Questions and answers on a nanobody against the head-tail adaptor protein

How does the starting design sit on its target? The target is the head-tail adaptor protein, a part of the connection between a bacteriophage's DNA-filled head and its tail. The binder is a nanobody of 125 residues, and both chains are numbered sequentially from their first residue, not by an antibody scheme. Every structure and every change in binding described here is computed, not measured.

Target sequence: MINAEIGSMDKKIHILQYVDKEDEYGLTHQEKVDVIGHSIWARMEPFRGKEYYEQFKDKVQETIKVTIRYRKGLNTNMLIYYQGVLYEIQTISDVYMAHVKLEIMCRRLQRGAEDED
Starting binder sequence: QVQLVESGGGSVQAGGSLRLSCAASGNTSSLDAMGWFRQGPGKEREGVASIMLRIEFVYYTDSVKGRFTISQDNAKNTIYLQMNSLKPEDTAMYFCAGATEPPDDFIAPEAYTYWGRGTQVTVSS

A model of the two together, with the target as the first chain:
């Protein structure tokens, strides 16, 4: 069984998070900030569910697997930015707990939910 | 086609403040991002701050974090740069720029298509 990995980390992404800011009138609102401060390399793959996950078909079609080098400090309240699109992080896994790379399952952020805050 | 017009430049003593404005007109709905760039004497144009209009995300170069604030008004056709605690090294011609594609590097000049004529900011010691 010989499977060459075709993909590589050839996509640039940013990892963002919401922070609360107070305006000049004392009202709080959220802004997005770049957690790392610069882009990082990632592999991005559409998640291709099998019939076993057919009940999640619509959600599975929108799910993207993002693979990056291992780093601490990421959580599921953060967002991934790629080419003008935001993705909400669903899960973060340390592959084999080896501290080599993280697999992040994420889904395109829906605009309406962002506006309701 | 988009036109960008900067205003608000001037001279100020170190420690002072200025607020720049950039008004966009024309096909402004084509813009994914707007930003402020500057070019000092003998230096290359560098990014200062940008805003990703569709996701309302702001980005700053390290040298201005905590001192400069980029914002847009509710009309979405004007961005501002509030510059506080100004230093002589902030002296530059400041340019407004607009991008029609989402940038990978939020402050790379190469990602920006439309450019204003610039407004001079001079900070004396």
């Amino acid at each position: 069984m010989i499977n060459a990995e075709i993909g590589s980390m050839d996509k640039k992404i940013h990892i963002l998070q919401y922070v609360d800011k107070e305006d000049e009138y004392g009202l709080t609102h959220q802004e997005k900030v770049d957690v790392i401060g610069h882009s990082i390399w990632a592999r991005m793959e559409p998640f291709r569910g099998k019939e076993y996950y057919e009940q999640f078909k619509d959600k599975v079609q929108e799910t993207i697997k993002v693979t990056i080098r291992y780093r601490k400090g990421l959580n599921t309240n953060m967002l991934i930015y790629y080419q003008g699109v935001l993705y909400e992080i669903q899960t973060i896994s340390d592959v084999y707990m080896a501290h080599v790379k993280l697999e992040i399952m994420c889904r395109r952020l829906q605009r309406g939910a962002e506006d309701e805050d | 086609q988009v036109q960008l017009v900067e205003s608000g430049g001037g001279s100020v003593q170190a420690g002072g403040s200025l607020r720049l404005s950039c008004a966009a007109s024309g096909n402004t709905s084509s813009l994914d991002a707007m930003g402020w760039f500057r070019q000092g004497p003998g230096k290359e144009r560098e990014g200062v701050a940008s805003i990703m209009l569709r996701i309302e995300f702001v980005y700053y170069t390290d040298s201005v974090k905590g001192r400069f604030t980029i914002s847009q008004d509710n009309a979405k056709n004007t961005i501002y740069l509030q510059m506080n605690s100004l230093k002589p090294e902030d002296t530059a011609m400041y340019f407004c720029a607009g991008a029609t594609e989402p940038p990978d590097d939020f402050i790379a000049p190469e990602a920006y298509t439309y450019w204003g004529r610039g407004t001079q900011v001079t900070v004396s010691s």

The nanobody reaches the target with its second and third binding loops, CDR2 and CDR3. In CDR2, binder Ile55 lies against target Tyr81 and Leu86, and its backbone hydrogen-bonds to target Lys32. Binder Phe57 rests among target Leu16, Lys32, Val33 and Asp34, while binder Tyr59 touches target Asp34 and hydrogen-bonds to the backbone of target Gly37. In CDR3, binder Pro102 meets target Gln83 and Gly84, the backbones of binder Pro103 and Asp104 hydrogen-bond to target Tyr81 and His14, and binder Phe106 covers target His14 and Tyr81. This design is the first current lead.

What if the tyrosine at the edge of CDR2 becomes a larger aromatic? The edit is Y59W, at the residue that touches target Asp34 and hydrogen-bonds to the backbone of target Gly37. Computed binding stays about level, so the current lead remains. Trp59 keeps only a faint contact with target Gly37, while binder Phe57 picks up target His14 and Tyr81 and loses Val33. Contacts gained and lost elsewhere may roughly offset each other.

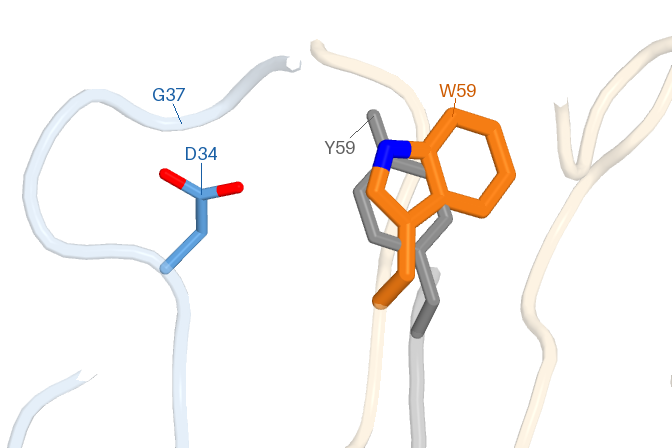
Close-up of Y59W, with the old side chain in gray, the new one in orange and target Asp34 and Gly37 in blue. These views use one predicted model apiece and draw its polar contacts as dashes; the description keeps to bonds found in a majority of the models.

Can the aromatic ring at position 57 carry a hydroxyl? The candidate is F57Y, replacing the phenylalanine that sits on target Leu16, Lys32, Val33 and Asp34. Computed binding goes down, and the current lead stays. The model cannot place Tyr57 reliably, so its new contacts are unknown. One plausible reason is that the added polar group suits this largely greasy contact poorly.

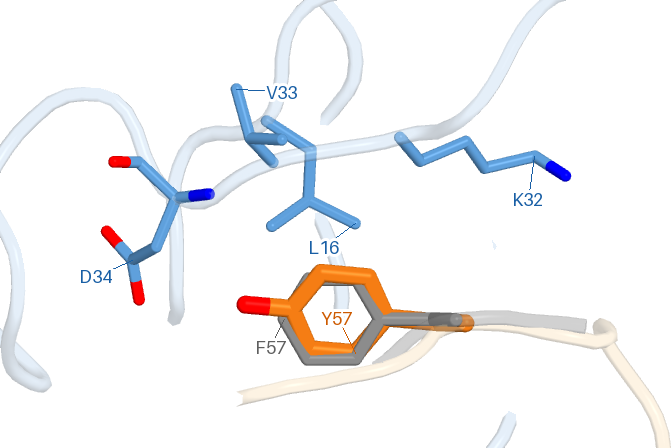
Close-up of F57Y with target Leu16, Lys32, Val33 and Asp34.

Would a smaller, more polar ring do at the same place? F57H puts histidine where binder Phe57 makes those same four contacts. Here too computed binding goes down, and the edit is dropped. The position of His57 is again too uncertain to read contacts from. Histidine is aromatic but more polar than phenylalanine, which probably costs it some of the nonpolar contact.

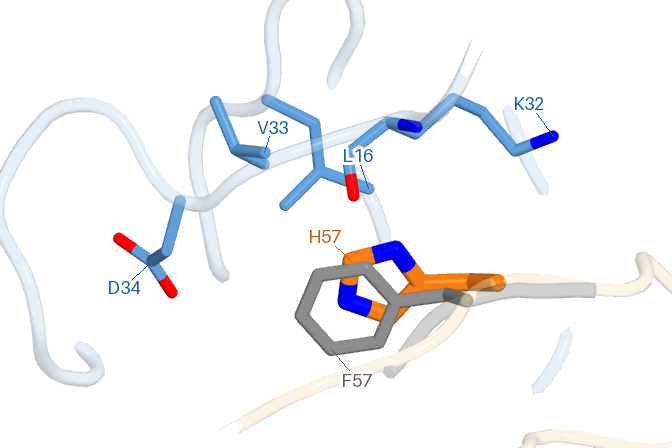
Close-up of F57H with target Leu16, Lys32, Val33 and Asp34.

What does one extra carbon do to an acid in CDR3? The edit is D105E, at an aspartate that makes no lasting contact with the target. Computed binding goes up, and D105E is carried into the new current lead. Glu105 forms a salt bridge with target Lys12 and a hydrogen bond to target Ser39. The charge is unchanged, so the likely gain is reach: the longer side chain gets to a lysine that the shorter one misses.

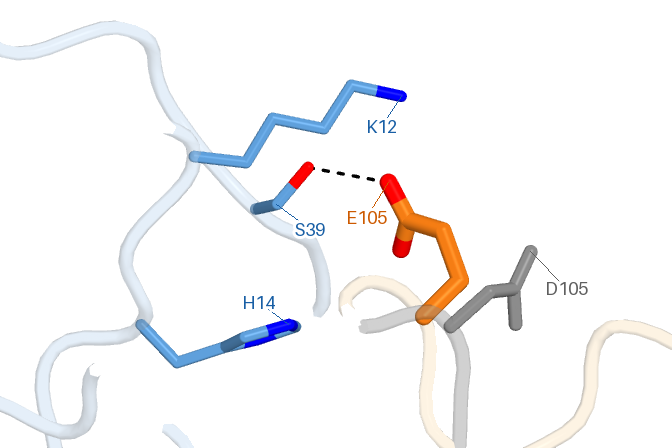
Close-up of D105E with target Lys12, His14 and Ser39.

Do the two neighboring prolines in CDR3 matter? This candidate combines P102L and P103D. Binder Pro102 touches target Gln83 and Gly84, and the backbone of binder Pro103 hydrogen-bonds to target Tyr81. Computed binding goes down, and both prolines stay in the lead. Leu102 only grazes target Tyr81; Asp103 keeps the backbone bond and adds contact with target Gln83. The whole binder also shifts, and the salt bridge from binder Glu105 to target Lys12 is lost, which may explain much of the drop. The two edits cannot be told apart here.

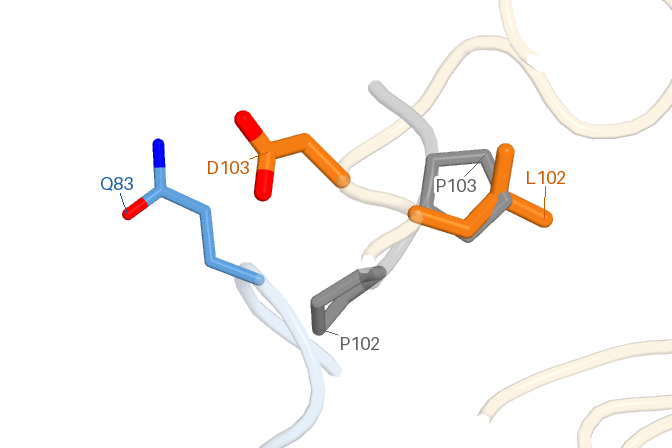
Close-up of P102L and P103D, with the old binder laid onto the new pose and target Gln83 shown.

Is a large aromatic needed near the end of CDR3? F106P swaps the phenylalanine lying on target His14 and Tyr81 for a compact proline. Computed binding goes up, and Pro106 joins the current lead. Pro106 still touches target His14 but gives up Tyr81. The pose moves, and binder Phe57 now reaches both His14 and Tyr81 while leaving Val33; the backbone of binder Glu56 also pairs with that of target Lys32. Perhaps the smaller residue makes room for Phe57 to settle, though the contacts do not prove it.

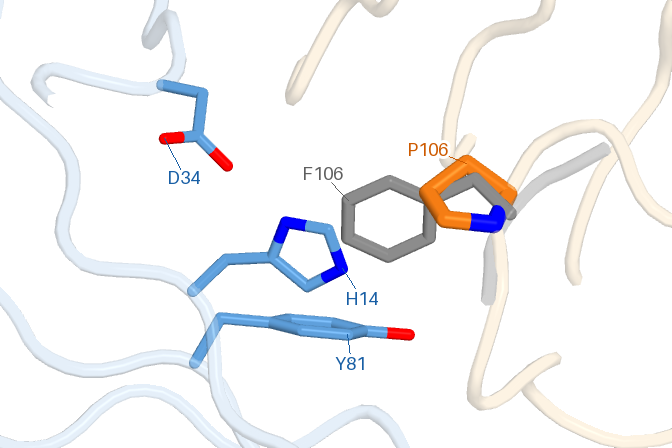
Close-up of F106P with target His14, Asp34 and Tyr81.

Can a small polar residue replace valine in CDR2 while a neighboring loop gets a longer acid? The edits are V58S and D104E. Binder Val58 lies against target Glu31 and pairs backbone to backbone with target Lys32; the backbone of binder Asp104 hydrogen-bonds to target His14. Computed binding goes down, so neither edit is kept. Ser58 hydrogen-bonds to target Glu31 and holds the backbone pairing, but Glu104 only brushes target Gln83 and the bond to His14 is gone. That lost bond is a possible cause, yet the pair leaves the blame unassigned.

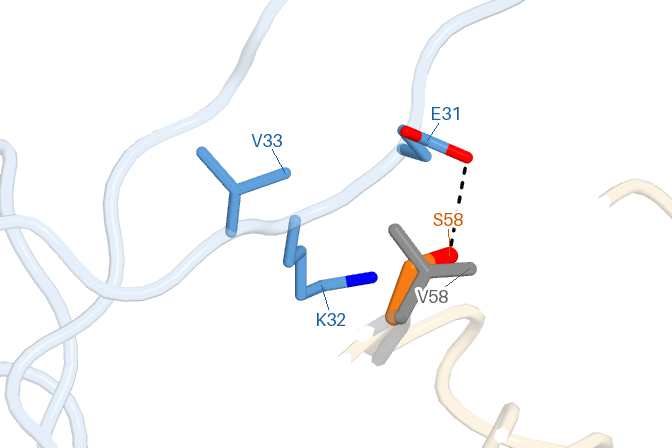
Close-up of V58S with target Glu31, Lys32 and Val33.

What if CDR3 trades a charge for a hydroxyl and a proline for an amide? This candidate joins D104T with P106Q. In the lead, the backbone of binder Asp104 bonds to target His14, and binder Pro106 touches that same histidine. Computed binding goes down, and the lead stands. Thr104 now touches target Lys12, Gln106 has no lasting contact, and the backbone bond from binder Pro103 to target Tyr81 disappears. Weaker hold on His14 probably contributes, but which edit is responsible stays open.

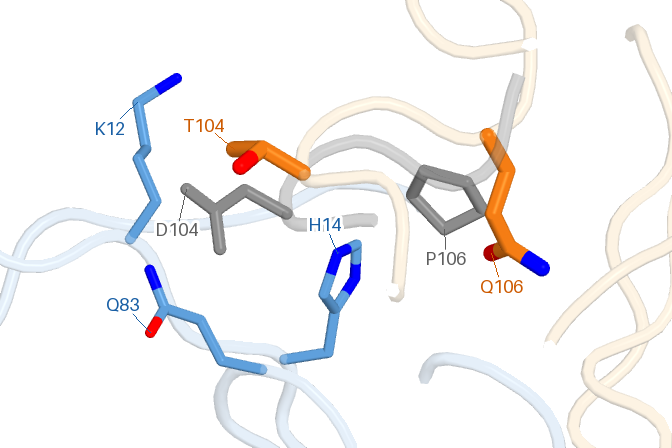
Close-up of D104T and P106Q with target Lys12, His14 and Gln83.

How much depends on binder Glu56 and Ile107? The edits are E56S and I107L. Binder Glu56 pairs backbone to backbone with target Lys32, while binder Ile107 has no lasting contact with the target. Computed binding goes down sharply, and both edits are discarded. Ser56 barely meets Lys32, Leu107 touches nothing for long, and the pose shifts, costing the backbone bond from binder Pro103 to target Tyr81. The displaced backbone fits the large loss, but the contacts do not show which edit sets it off.

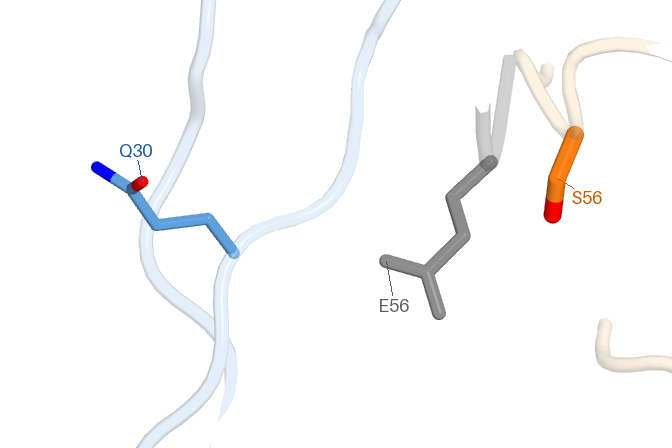
Close-up of E56S with target Gln30.

Can CDR2 lose an arginine and a little greasy bulk together? R54S and I55V are tried as a pair. Binder Arg54 only skims target Arg111, whereas binder Ile55 covers target Tyr81 and Leu86 and bonds through its backbone to target Lys32. Computed binding is nearly unchanged, so the lead is kept. Ser54 still skims Arg111, and Val55 retains all of Ile55's contacts. Valine is slightly smaller but equally nonpolar, which may be why it is tolerated.

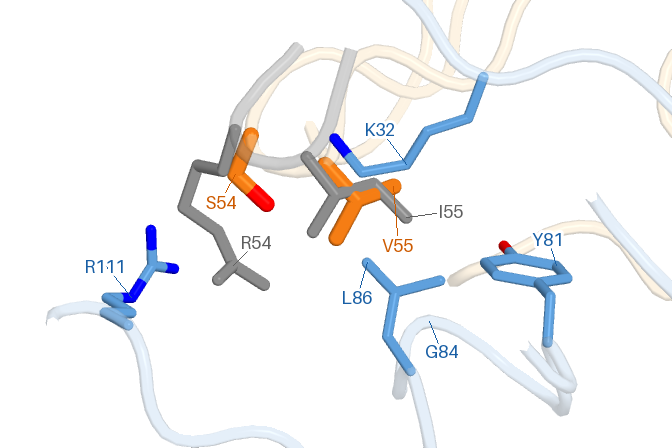
Close-up of I55V and R54S with target Lys32, Tyr81, Gly84, Leu86 and Arg111.

What happens if CDR2 gives up two aromatic rings at once? The edits are F57I and Y59R. In the lead, binder Phe57 touches target His14, Leu16, Lys32 and Tyr81; binder Tyr59 touches target His14 and His38 and hydrogen-bonds to the backbone of target Gly37. Computed binding goes down, and the lead is unchanged. Ile57 keeps only Leu16 and Tyr81, while Arg59 keeps the bond to Gly37 and touches Asp34. The pose shifts, and the backbone pairing of binder Glu56 with target Lys32 is lost. Less aromatic contact is a likely factor, but the pair does not apportion the loss.

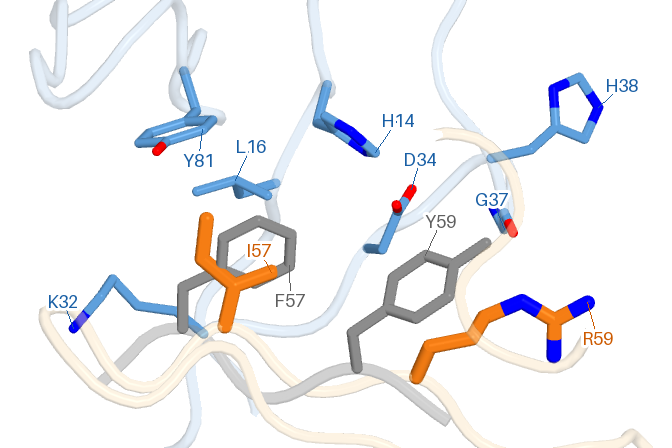
Close-up of F57I and Y59R with target His14, Leu16, Lys32, Asp34, Gly37, His38 and Tyr81.

Would an amide at position 58 fare differently from a hydroxyl? V58N acts alone on the valine that lies against target Glu31 and pairs through its backbone with target Lys32. Computed binding goes down, and Val58 stays. Asn58 hydrogen-bonds to Glu31 and keeps the backbone pairing, so the contact list alone does not explain the drop. Possibly the new bond fails to repay the cost of taking a polar group out of water.

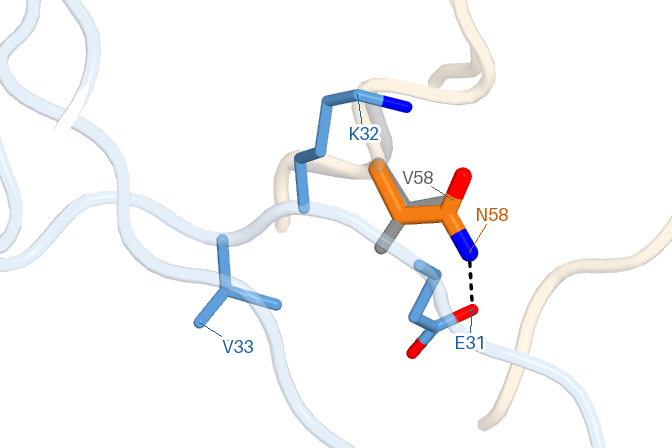
Close-up of V58N with target Glu31, Lys32 and Val33.

Does the side chain of binder Glu56 matter? E56A trims it to a methyl group; the lead's residue is noted for its backbone pairing with target Lys32. Computed binding barely moves, and the lead is retained. Ala56 keeps the pairing and touches target Glu31. The acidic group seems dispensable, presumably because the backbone does the main work here.

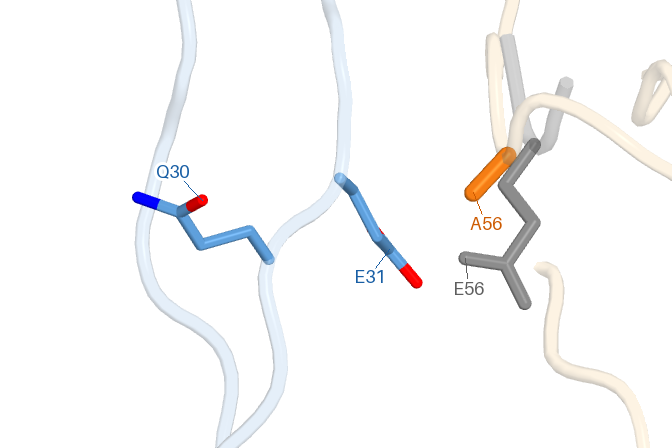
Close-up of E56A with target Gln30 and Glu31.

How does CDR2 respond when position 52 is branched and position 57 is small and polar? The candidate is M52I with F57S. Binder Met52 scarcely touches target Tyr81, while binder Phe57 holds target His14, Leu16, Lys32 and Tyr81. Computed binding falls a long way, and the lead stays. Neither new residue is placed reliably. Serine cannot replace the nonpolar surface of phenylalanine, which is the likelier source of the loss, though this pair cannot settle it.

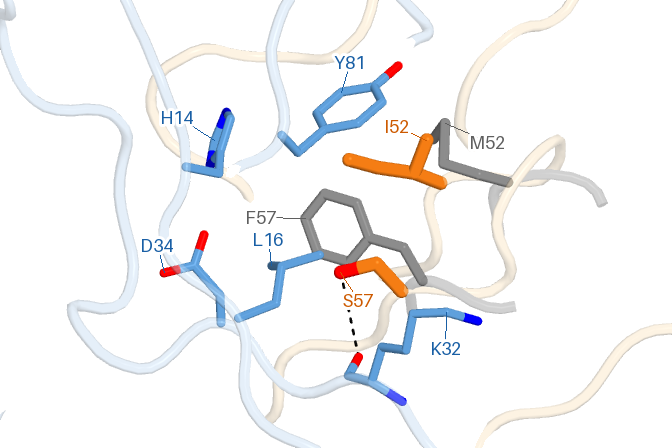
Close-up of F57S and M52I with target His14, Leu16, Lys32, Asp34 and Tyr81.

Is greasiness enough at position 57, without a ring? F57I tests this alone, replacing the phenylalanine that touches target His14, Leu16, Lys32 and Tyr81. Computed binding drops heavily, and the edit is left out. Ile57 keeps Leu16 and Lys32 but loses His14 and Tyr81, and the pose shifts. Since isoleucine is nonpolar too, the missing aromatic ring is the probable reason.

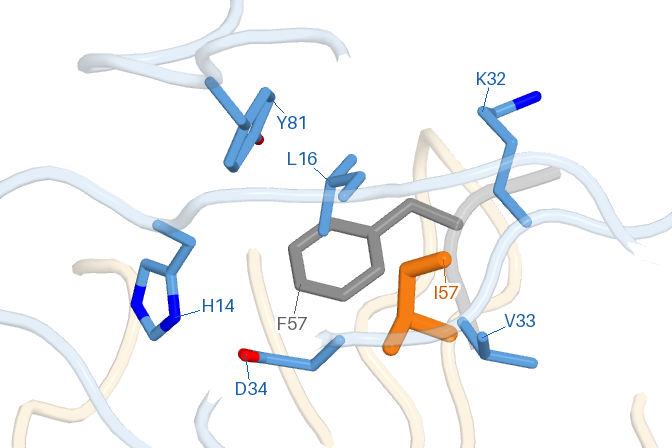
Close-up of F57I with target His14, Leu16, Lys32, Val33, Asp34 and Tyr81.

Could a long polar side chain make up for the ring by hydrogen bonding? F57Q is set at the same four-residue contact. Computed binding again goes down by a large margin, and Phe57 remains. Gln57 touches target Leu16, Lys32 and Val33 and hydrogen-bonds to the backbone of Lys32, but loses His14 and Tyr81. The pose shifts, and the backbone pairings of binder Glu56 and Val58 with Lys32 break. One hydrogen bond apparently does not compensate for the lost aromatic contact.

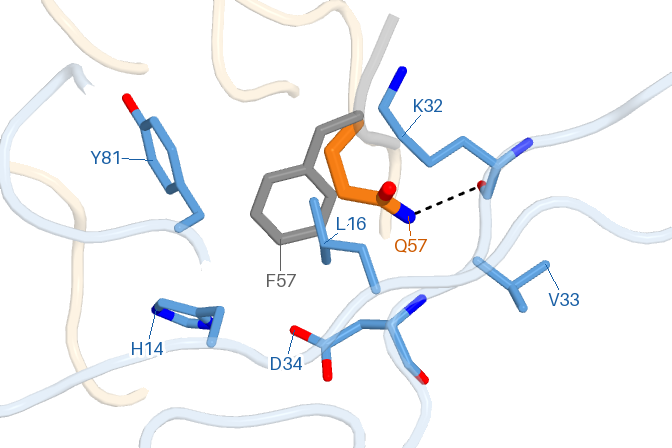
Close-up of F57Q with target His14, Leu16, Lys32, Val33, Asp34 and Tyr81.

What if the isoleucine at 52 is paired with a threonine at 104? The edits are M52I and D104T. Binder Met52 only grazes target Tyr81, and the backbone of binder Asp104 bonds to target His14. Computed binding goes up, and both edits enter the new current lead. Ile52 still grazes Tyr81 and Thr104 keeps its backbone bond, so the listed contacts do not account for the gain. Removing a negative charge beside binder Glu105 may help, but credit cannot be divided between the edits.

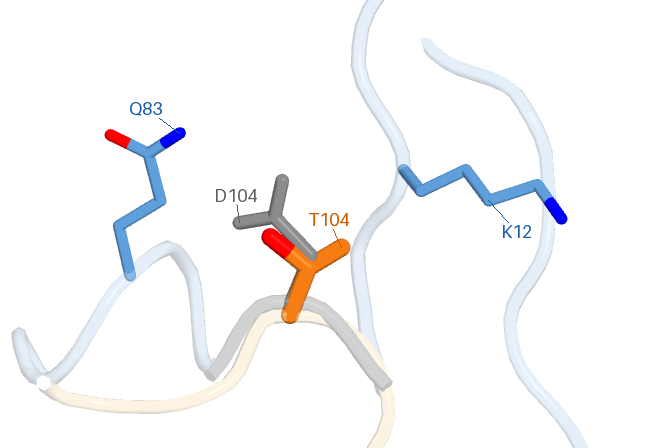
Close-up of D104T with target Lys12 and Gln83.

Can two aspartates serve at 104 and 105? T104D and E105D are made together. The backbone of binder Thr104 bonds to target His14; binder Glu105 holds target Lys12 by a salt bridge and hydrogen-bonds to target Ser39. Computed binding goes down, and the lead keeps Thr104 and Glu105. Asp104 preserves the backbone bond, but Asp105 has no lasting contact. The shorter acid probably cannot reach Lys12, although the change at 104 may also play a part.

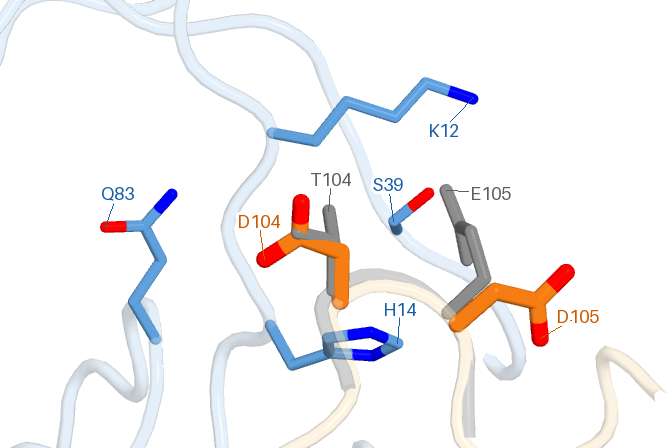
Close-up of T104D and E105D with target Lys12, His14, Ser39 and Gln83.

Which design comes out best overall? It is the starting nanobody with M52I, D104T, D105E and F106P, and its computed binding is far above that of the start. The model places its interface with confidence.

Final binder sequence: QVQLVESGGGSVQAGGSLRLSCAASGNTSSLDAMGWFRQGPGKEREGVASIILRIEFVYYTDSVKGRFTISQDNAKNTIYLQMNSLKPEDTAMYFCAGATEPPTEPIAPEAYTYWGRGTQVTVSS

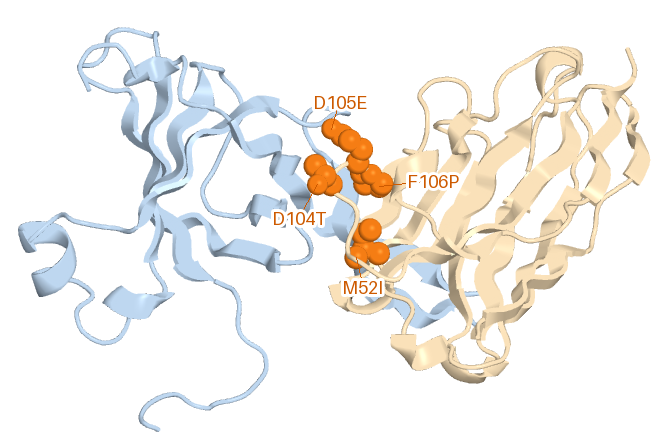
The whole final complex, with the target in pale blue, the binder in pale orange and the side chains that differ from the start as orange spheres.

What, then, does this target want from a binder? The predictions favor phenylalanine at binder position 57, against target His14, Leu16 and Tyr81. Tyrosine, histidine, isoleucine and glutamine all lower computed binding there when tried alone, so the side chain should be both aromatic and nonpolar. Next to it, valine at 58 is favored over asparagine, and serine also does worse in a pair; a new hydrogen bond to target Glu31 is no guarantee of a gain. Position 55 wants a nonpolar residue against target Tyr81 and Leu86, with valine about as good as isoleucine in the one pair tried. At 56 the backbone pairing with target Lys32 seems to matter more than the side chain, since alanine is tolerated; the heavy loss with serine came alongside another edit. Tyrosine at 59 works, and tryptophan does about as well in the starting design.

In CDR3, glutamate at 105 is the clearest polar gain, reaching target Lys12 where aspartate does not. Proline is favored over phenylalanine at 106, while the worse result with glutamine came in a pair. Keeping Pro102 and Pro103 together looks prudent, though they were never tested separately. Threonine at 104 appears in the best design, but its own share, like that of isoleucine at 52, is unresolved. Above all, the predictions advise against putting polar groups into the Phe57 contact, shortening the acid that meets Lys12, or judging an edit only by the contacts it adds.